The site on this target, a ricin B lectin domain-containing protein from an unclassified Streptomyces, poses a problem of mixed chemistry. Greasy side chains on its strands lie close to amides, charges of both signs and exposed loop backbone. A binder has to cover the nonpolar patches without leaving the polar groups short of partners. Here the binder is a nanobody, and every structure and binding effect is a prediction that may be mistaken.

Target sequence: MTAAGPASASDVDWQILTSDSGRPGGIAQWSGPDTFRVCDNQADGLRAWGRATWGSGSSTTLQDANGAGTCTTGHTNSLKAGVPLTMEICLRDGPTGPLRYCVTKTGKA

Starting nanobody: QVQLQESGGGLVQAGGSLRLSCTVSGRILKSSSMGWFRQAAGKGREFVAAMYWNVDRTYHTDSVKGRFTISKDSAKNTMYLQMNSLKPEDTAVYYCAHQRNFLQIDLPDNYDNWGQGTQVTVSS

Predicted starting complex, target first:
Amino acid sequence: MTAAGPASASDVDWQILTSDSGRPGGIAQWSGPDTFRVCDNQADGLRAWGRATWGSGSSTTLQDANGAGTCTTGHTNSLKAGVPLTMEICLRDGPTGPLRYCVTKTGKA
Amino acid sequence: QVQLQESGGGLVQAGGSLRLSCTVSGRILKSSSMGWFRQAAGKGREFVAAMYWNVDRTYHTDSVKGRFTISKDSAKNTMYLQMNSLKPEDTAVYYCAHQRNFLQIDLPDNYDNWGQGTQVTVSS
């Protein structure tokens, strides 16, 4: 049972930040059982790009290009707490530019 | 809702050190950020340093880099500001602050909860 918390809960299970210096330009967040979020945290012309990977090759990719201080929310399959989940967060110039400042972490859903 | 209380301020000579503490009562969300701001007489609140609560990542304003270090002790629900090599221009009331949001952590308008402040006075 995973969704029993109050509707006002805004916490996340874990998050990762891009490796750029100073204020991180990108943030990826996981909130079980299925919520993956990518946020753009700088007005530097780069967008946030993130990927969640689970199971034996399932993945979802998000980009947030809506300006500094915004997030894009996506979803995975519903995952039981404790199963492995890998997130990656990077910055990118334009929708298809090279990925920069990437950070990858395997945590638990 | 969190409540914040600063301590550790005082009078110190230029070149000296102080450590400020910010004790937090209430639940700190993993996505939250905490910050230190300061206000000199007749001026607005200015950003000093901030940290994300559940990630080992900090950010300091340029004028304090290398001299001030933000840190935390999660078991005590306490954030610290170690201030070394203090200068008279560091004289201000120092505030700790908390926001449930994690974005743009150097903007005071984004912070929801503030302590009452602690005076730091640096004499030459």
């Amino acid at each position: 049972m995973t969704a029993a918390g109050p509707a006002s809960a805004s916490d996340v299970d874990w998050q990762i930040l891009t490796s750029d210096s100073g204020r991180p330009g990108g943030i990826a967040q996981w909130s079980g059982p299925d919520t993956f979020r990518v946020c753009d945290n700088q007005a530097d012309g780069l967008r946030a790009w993130g990927r969640a990977t689970w199971g034996s090759g399932s993945s979802t990719t998000l980009q947030d290009a809506n300006g500094a201080g915004t997030c894009t929310t996506g979803h995975t399959n519903s995952l039981k707490a404790g199963v492995p989940l890998t997130m990656e967060i990077c910055l990118r110039d334009g929708p298809t530019g090279p990925l920069r400042y990437c950070v990858t972490k395997t945590g638990k859903a | 809702q969190v409540q914040l209380q600063e301590s550790g301020g005082g009078l110190v000579q230029a070149g000296g050190s102080l450590r400020l503490s910010c004790t937090v009562s209430g639940r700190i969300l993993k996505s939250s950020s905490m910050g230190w701001f300061r206000q000199a007489a007749g001026k607005g609140r200015e950003f000093v340093a901030a940290m994300y609560w559940n990630v080992d990542r900090t950010y300091h304003t340029d004028s304090v880099k290398g001299r001030f270090t933000i840190s935390k002790d999660s078991a005590k629900n306490t954030m610290y500001l170690q201030m070394n090599s203090l200068k008279p221009e560091d004289t201000a009331v120092y505030y700790c602050a908390h926001q449930r949001n994690f974005l743009q952590i150097d903007l005071p308008d984004n912070y929801d909860n503030w302590g009452q402040g602690t005076q730091v006075t640096v004499s030459s």

Numbering runs sequentially along each chain and follows no antibody scheme. Each round edits the template, meaning the best nanobody so far, and is compared with it.

Should S31P+Y52W+R57L be avoided?

Result: Yes, predicted binding drops sharply, and no reliable pose emerges. In the template, S31 in CDR1 makes a backbone hydrogen bond to target D11. In CDR2, Y52 and R57 cover target L17 and P24, while R57 also pairs with target D20 and bonds to the backbone of T18, D20 and G22. Leucine cannot supply those bonds, proline lacks a backbone NH and tryptophan is bulkier, so any of the three could be responsible.

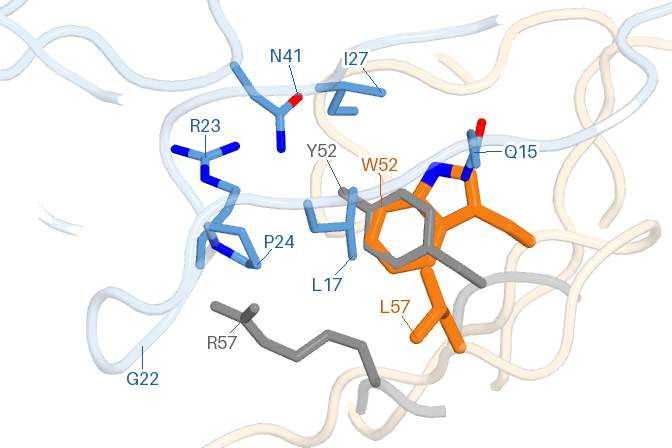
R57L and Y52W near target L17, G22, P24 and N41, with old side chains gray, new ones orange and target residues blue. Dashes in these pictures mark polar contacts in a single prediction; the text counts only contacts that most of the models share.

Is the Y52V+N54Y+D106S variant expected to bind worse than the template?

Result: Yes, far worse, and its placement is uncertain. The edits remove Y52's ring and its hydrogen bond to target N41, replace the N54 amide that bonds to target Q15, and take away the CDR3 salt bridge from D106 to target R23. Their separate costs are unknown.

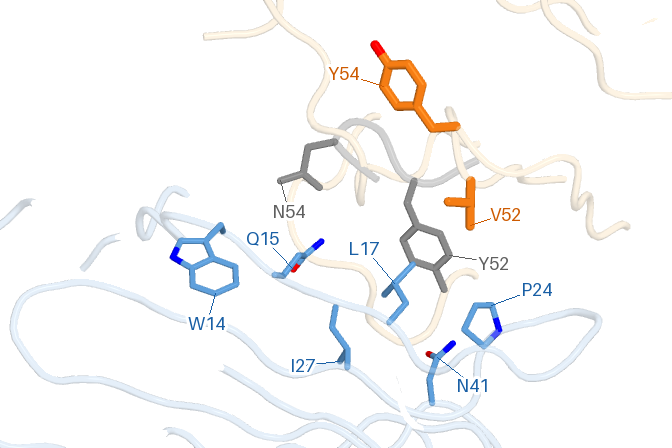
Y52V and N54Y near target Q15, L17, P24 and N41.

M34L: good idea or bad idea for binding?

Result: Neither, really. Predicted binding holds steady and the template stays. This CDR1 position has no lasting contact with the target as either residue, and the two are similarly hydrophobic.

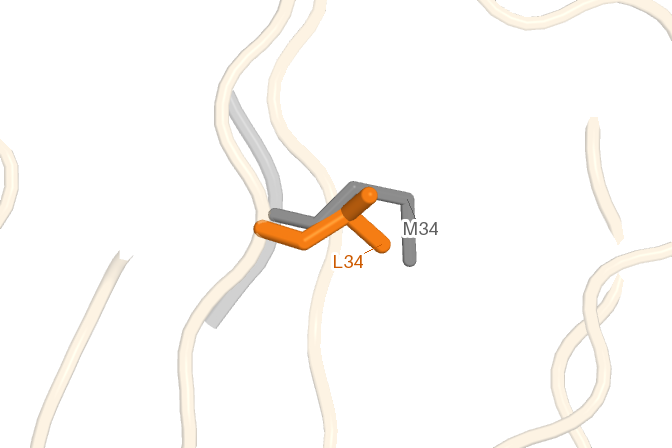
M34L, with no target residue near enough to draw.

Does S31N+Y52P+R57P compromise binding?

Result: Yes, severely in the prediction, which finds no dependable pose. The prolines remove the two CDR2 side chains lying over target L17 and P24 and may distort the backbone too. The effect of asparagine beside target D11 and V12 cannot be separated from theirs.

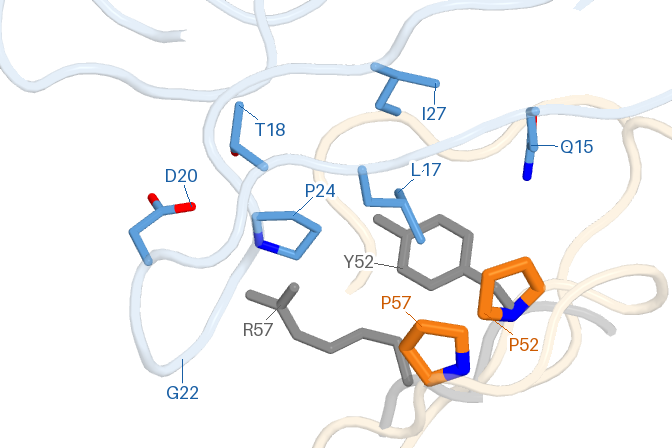
R57P and Y52P near target L17, T18, D20, G22 and P24.

With K30E+Y52K+D106Y, is binding tightened or loosened?

Result: Greatly loosened, by the look of the model, which cannot settle on a pose. K30E puts an acid where the binder rests against acidic target D11, Y52K brings a charge to a nonpolar patch, and D106Y gives up the salt bridge to target R23. Each is a plausible liability.

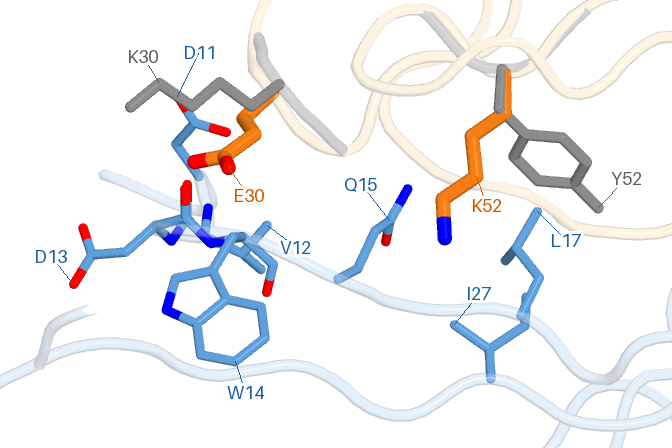
Y52K and K30E, laid onto the earlier design's pose, near target D11, D13, Q15 and L17.

Should S31A be avoided?

Result: Not necessarily; it is predicted to be neutral, and the template is unchanged. Alanine still touches target V12, although the backbone hydrogen bond to target D11 disappears. This suggests that neither that bond nor the serine hydroxyl is essential.

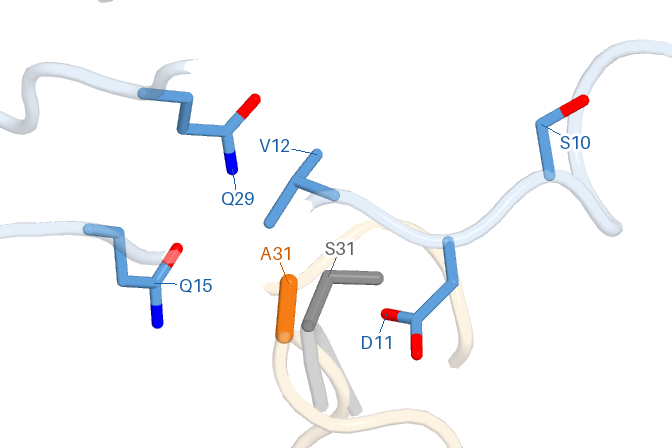
S31A near target S10, D11 and V12.

Should we expect F102L to bind worse than the template?

Result: No, it is predicted to bind better, and it becomes the template. In CDR3, phenylalanine lies against target I27, Q29, C39 and C71, whereas leucine touches Q15 and I27. Binder K30 gains hydrogen bonds to target Q15 and the backbone of D13, while Y52 and N54 lose theirs to target N41 and Q15. The smaller side chain may let the loops settle more comfortably, despite covering fewer residues.

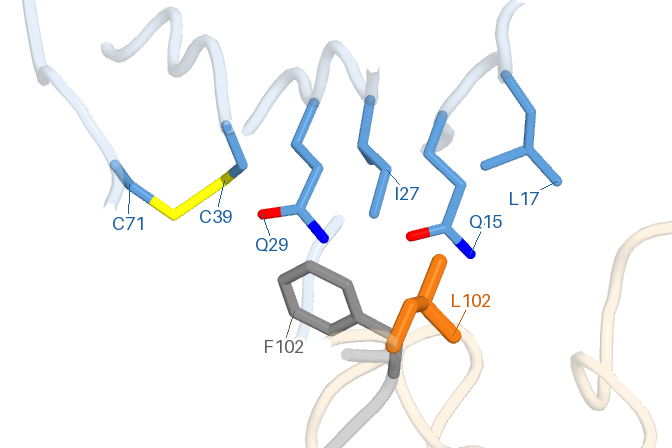
F102L near target Q15, I27, Q29, C39 and C71.

Is N54E+Y59S+L102P a good or a bad idea?

Result: A bad idea; modelled binding falls steeply and no convincing pose remains. N54 has no steady contact to lose, but serine removes the CDR2 ring resting on target G22 and R23. Proline replaces the leucine against target Q15 and I27 and may also bend CDR3 out of shape.

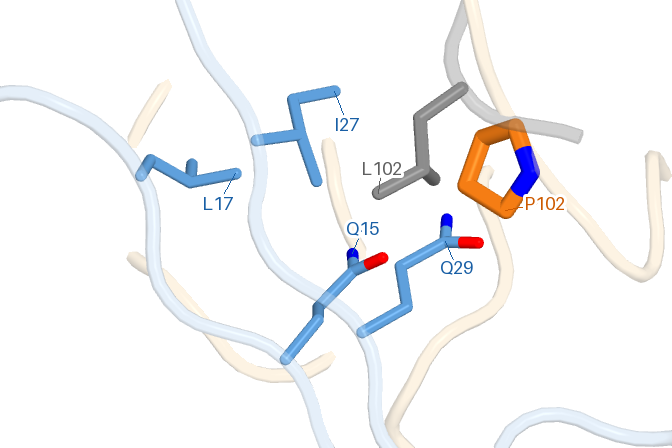
L102P near target Q15, L17, I27 and Q29.

Does N54E alone compromise binding?

Result: No, predicted binding is intact, though no better, so the template stands. Glutamate only grazes target Q15, and binder V55 loses its contact with that residue. The previous round's collapse therefore probably involves Y59S, L102P or both.

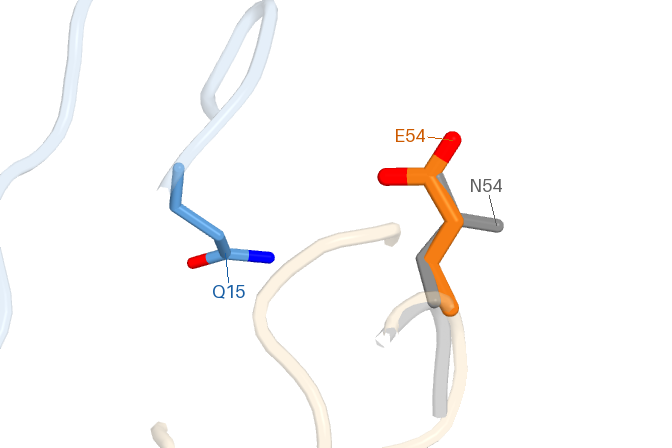
N54E beside target Q15.

Does I105R tighten or loosen binding?

Result: It loosens it greatly in the prediction, leaving no trustworthy pose. This CDR3 isoleucine rests against target R23. An arginine would bring positive charge next to positive charge, and might also compete for binder D106. Repulsion is an inference, but the loss belongs to this one edit.

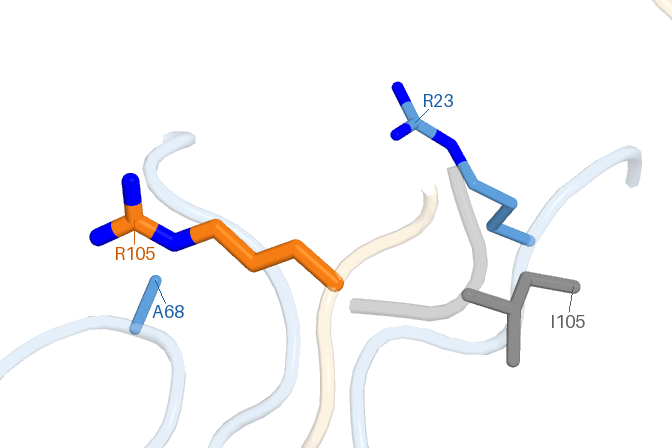
I105R, laid onto the earlier design's pose, near target R23 and A68.

Should N101L+Q104N+I105V be avoided?

Result: Yes, computed binding drops heavily and the pose becomes unreliable. N101 makes no steady target contact, while Q104 lies on target A68 and G69 and I105 on target R23. Shortening both contacting side chains may loosen the fit of CDR3, though N101L could also alter the loop.

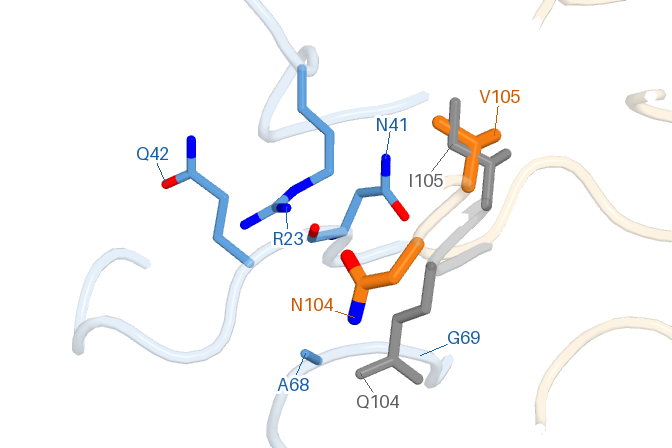
Q104N and I105V near target R23, N41, A68 and G69.

Would L102F+L103I+Q104N be expected to bind worse than the template?

Result: Yes, far worse. Phenylalanine returns to target I27, Q29, C39 and C71, and binder Y52 regains its bond to target N41 as K30 loses its bond to target Q15. Isoleucine at 103 keeps target G69 but loses N41. Asparagine at 104 keeps the backbone bond to target N41 but no longer covers A68 and G69. Undoing a helpful edit and thinning the neighbouring packing may both contribute.

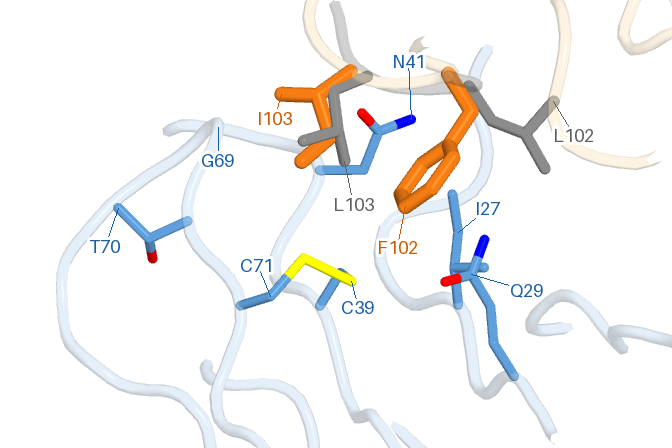
L102F and L103I near target I27, Q29, C39, N41, G69 and C71.

What about Y52F+Q104L+N110K: good idea or bad?

Result: A good idea; predicted affinity rises, and all three edits enter the template. F52 covers target L17 and P24 as tyrosine does, shedding a hydroxyl that no longer bonds to the target. L104 keeps the backbone bond to target N41 and offers a greasier surface to A68 and G69. Binder L102 gains its own backbone bond to target N41, while position 110 stays out of steady contact. Better nonpolar matching is a reasonable explanation, but no single edit can take the credit.

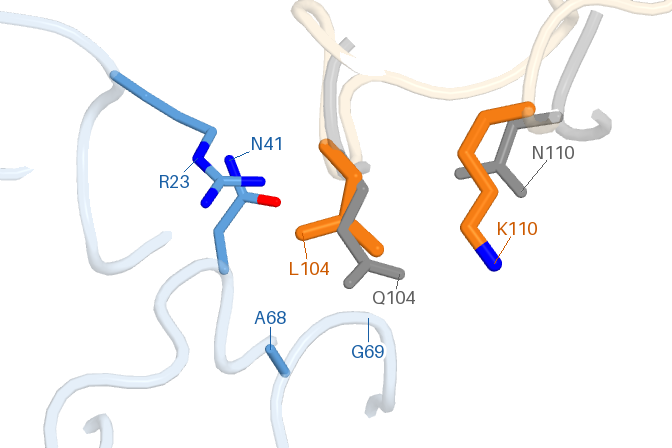
Q104L and N110K, with target R23, N41, A68 and G69.

Is binding compromised by V55F+Y59N+L102F?

Result: Yes, it is predicted to be badly compromised. F55 touches the same target Q15 and L17 as valine, and F102 now reaches L17 too, which may crowd that patch. N59 loses target G22 and scarcely meets R23. Elsewhere, binder R100 and D106 lose their packing against target A9 and R23, respectively.

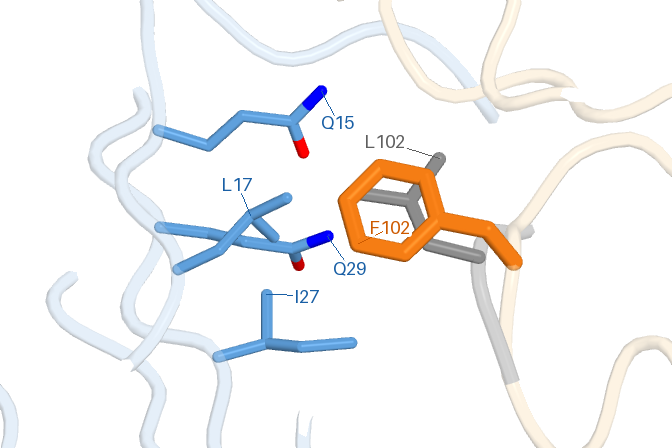
L102F near target Q15, L17, I27 and Q29.

With N101H+L102S+L107Y, is binding tightened or loosened?

Result: Tightened, according to the model, and this variant is the new template. Serine trades leucine's packing and its backbone bond to target N41 for a hydrogen bond to target Q15. Binder K30 loses its own bond to Q15 and its packing on target D11. H101 makes no steady contact and Y107 just brushes target R23. A small polar residue seems to suit the Q15 amide, although the other two edits may help by shaping CDR3.

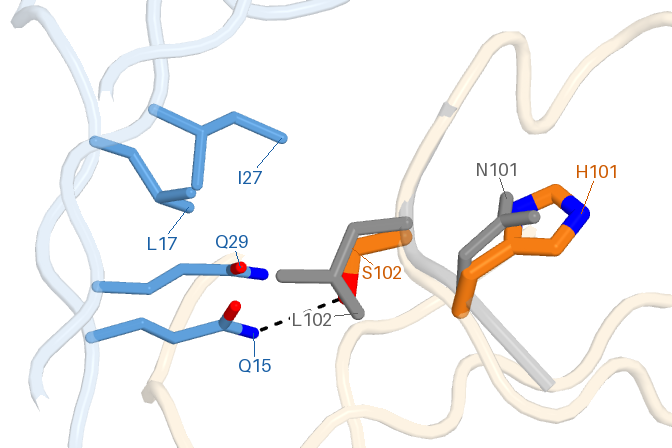
L102S and N101H near target Q15, L17, I27 and Q29.

Should S102F be avoided?

Result: Yes, predicted binding drops, and serine stays. Phenylalanine replaces the hydrogen bond to target Q15 with packing on Q15 and I27 and a backbone bond to target N41. Binder K30 and N54 also gain bonds to Q15. These added contacts do not explain the loss, but phenylalanine has now fared worse than both leucine and serine in single edits, suggesting that its bulk is a poor fit.

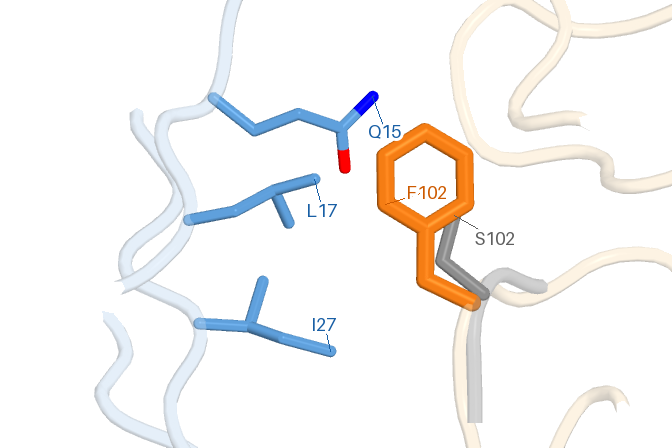
S102F near target Q15, L17 and I27.

Is L29E+F52L+Y59G likely to bind worse than the template?

Result: Yes, far worse in the prediction, with no credible pose. L29E places an acid in CDR1 beside target D11, F52L removes the ring over target L17 and P24, and Y59G leaves no side chain to cover target G22 and R23. The blame cannot be divided.

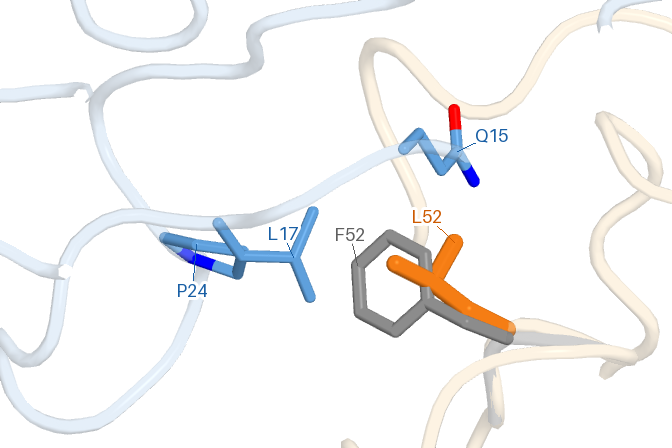
F52L, laid onto the earlier design's pose, near target Q15, L17 and P24.

Y59M: good idea or bad idea?

Result: A good idea; computed affinity rises and methionine joins the template. It covers the same target G22 and R23 as tyrosine, so the contacts alone do not explain the gain. Its flexible nonpolar chain may follow this loop more closely than a rigid ring, while keeping a reach that serine, asparagine and glycine lack.

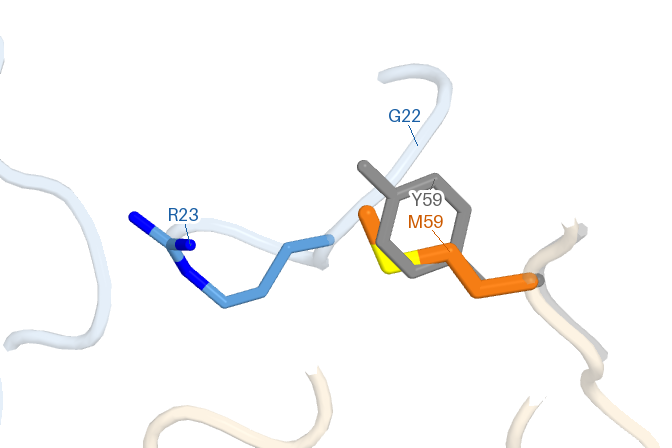
Y59M beside target G22 and R23.

Does Y107M compromise binding?

Result: No, predicted binding is about the same, and the template keeps tyrosine. Either side chain only skims target R23, which may explain the tolerance. Binder D106 loses its packing on R23 without an evident cost.

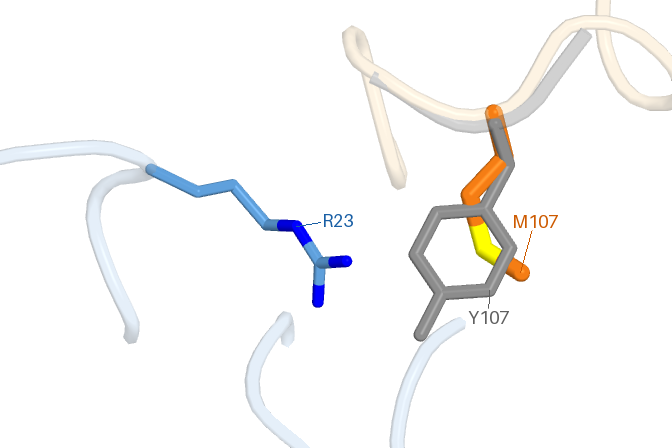
Y107M beside target R23.

The best design is the one from the Y59M round, carrying Y52F+Y59M+N101H+F102S+Q104L+L107Y+N110K relative to the start. It is predicted to bind far better than the starting nanobody, and its interface is modelled with confidence.

Final nanobody: QVQLQESGGGLVQAGGSLRLSCTVSGRILKSSSMGWFRQAAGKGREFVAAMFWNVDRTMHTDSVKGRFTISKDSAKNTMYLQMNSLKPEDTAVYYCAHQRHSLLIDYPDKYDNWGQGTQVTVSS

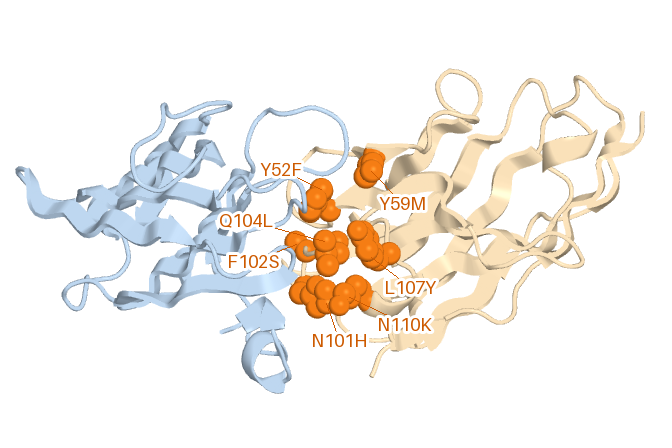
The final complex, with the target pale blue, the binder pale orange and the side chains that differ from the start as orange spheres.

For this target, the predictions favor a CDR2 that covers target L17 and P24 with F52 and R57, supported by V55, with R57 also bonding to the backbone of target T18, D20 and G22. Every variant that gives up R57, or puts anything but tyrosine or phenylalanine at 52, fares badly, though always alongside other edits. Binder position 59 does best with a long, flexible nonpolar side chain over target G22 and R23.

In CDR3, the favored arrangement has a small hydrogen-bonding residue at 102 facing target Q15, leucine at 103 on target C39, G69 and C71, and leucine at 104 on target R23, A68 and G69, its backbone bonded to N41. Binder D106 supplies an acid for target R23, and R100 holds target A9. In CDR1, R27 forms a salt bridge with target D11, which binder residues 29 to 31 also contact.

The clearest things to avoid are phenylalanine at 102 and arginine at 105, near target R23. Acids at 29 or 30, prolines in the contact loops and short side chains at 59 or 104 are suspect on the weaker evidence of combined edits. Binder positions 31, 34, 54 and 107 each tolerate the single edit tried there, with no predicted gain.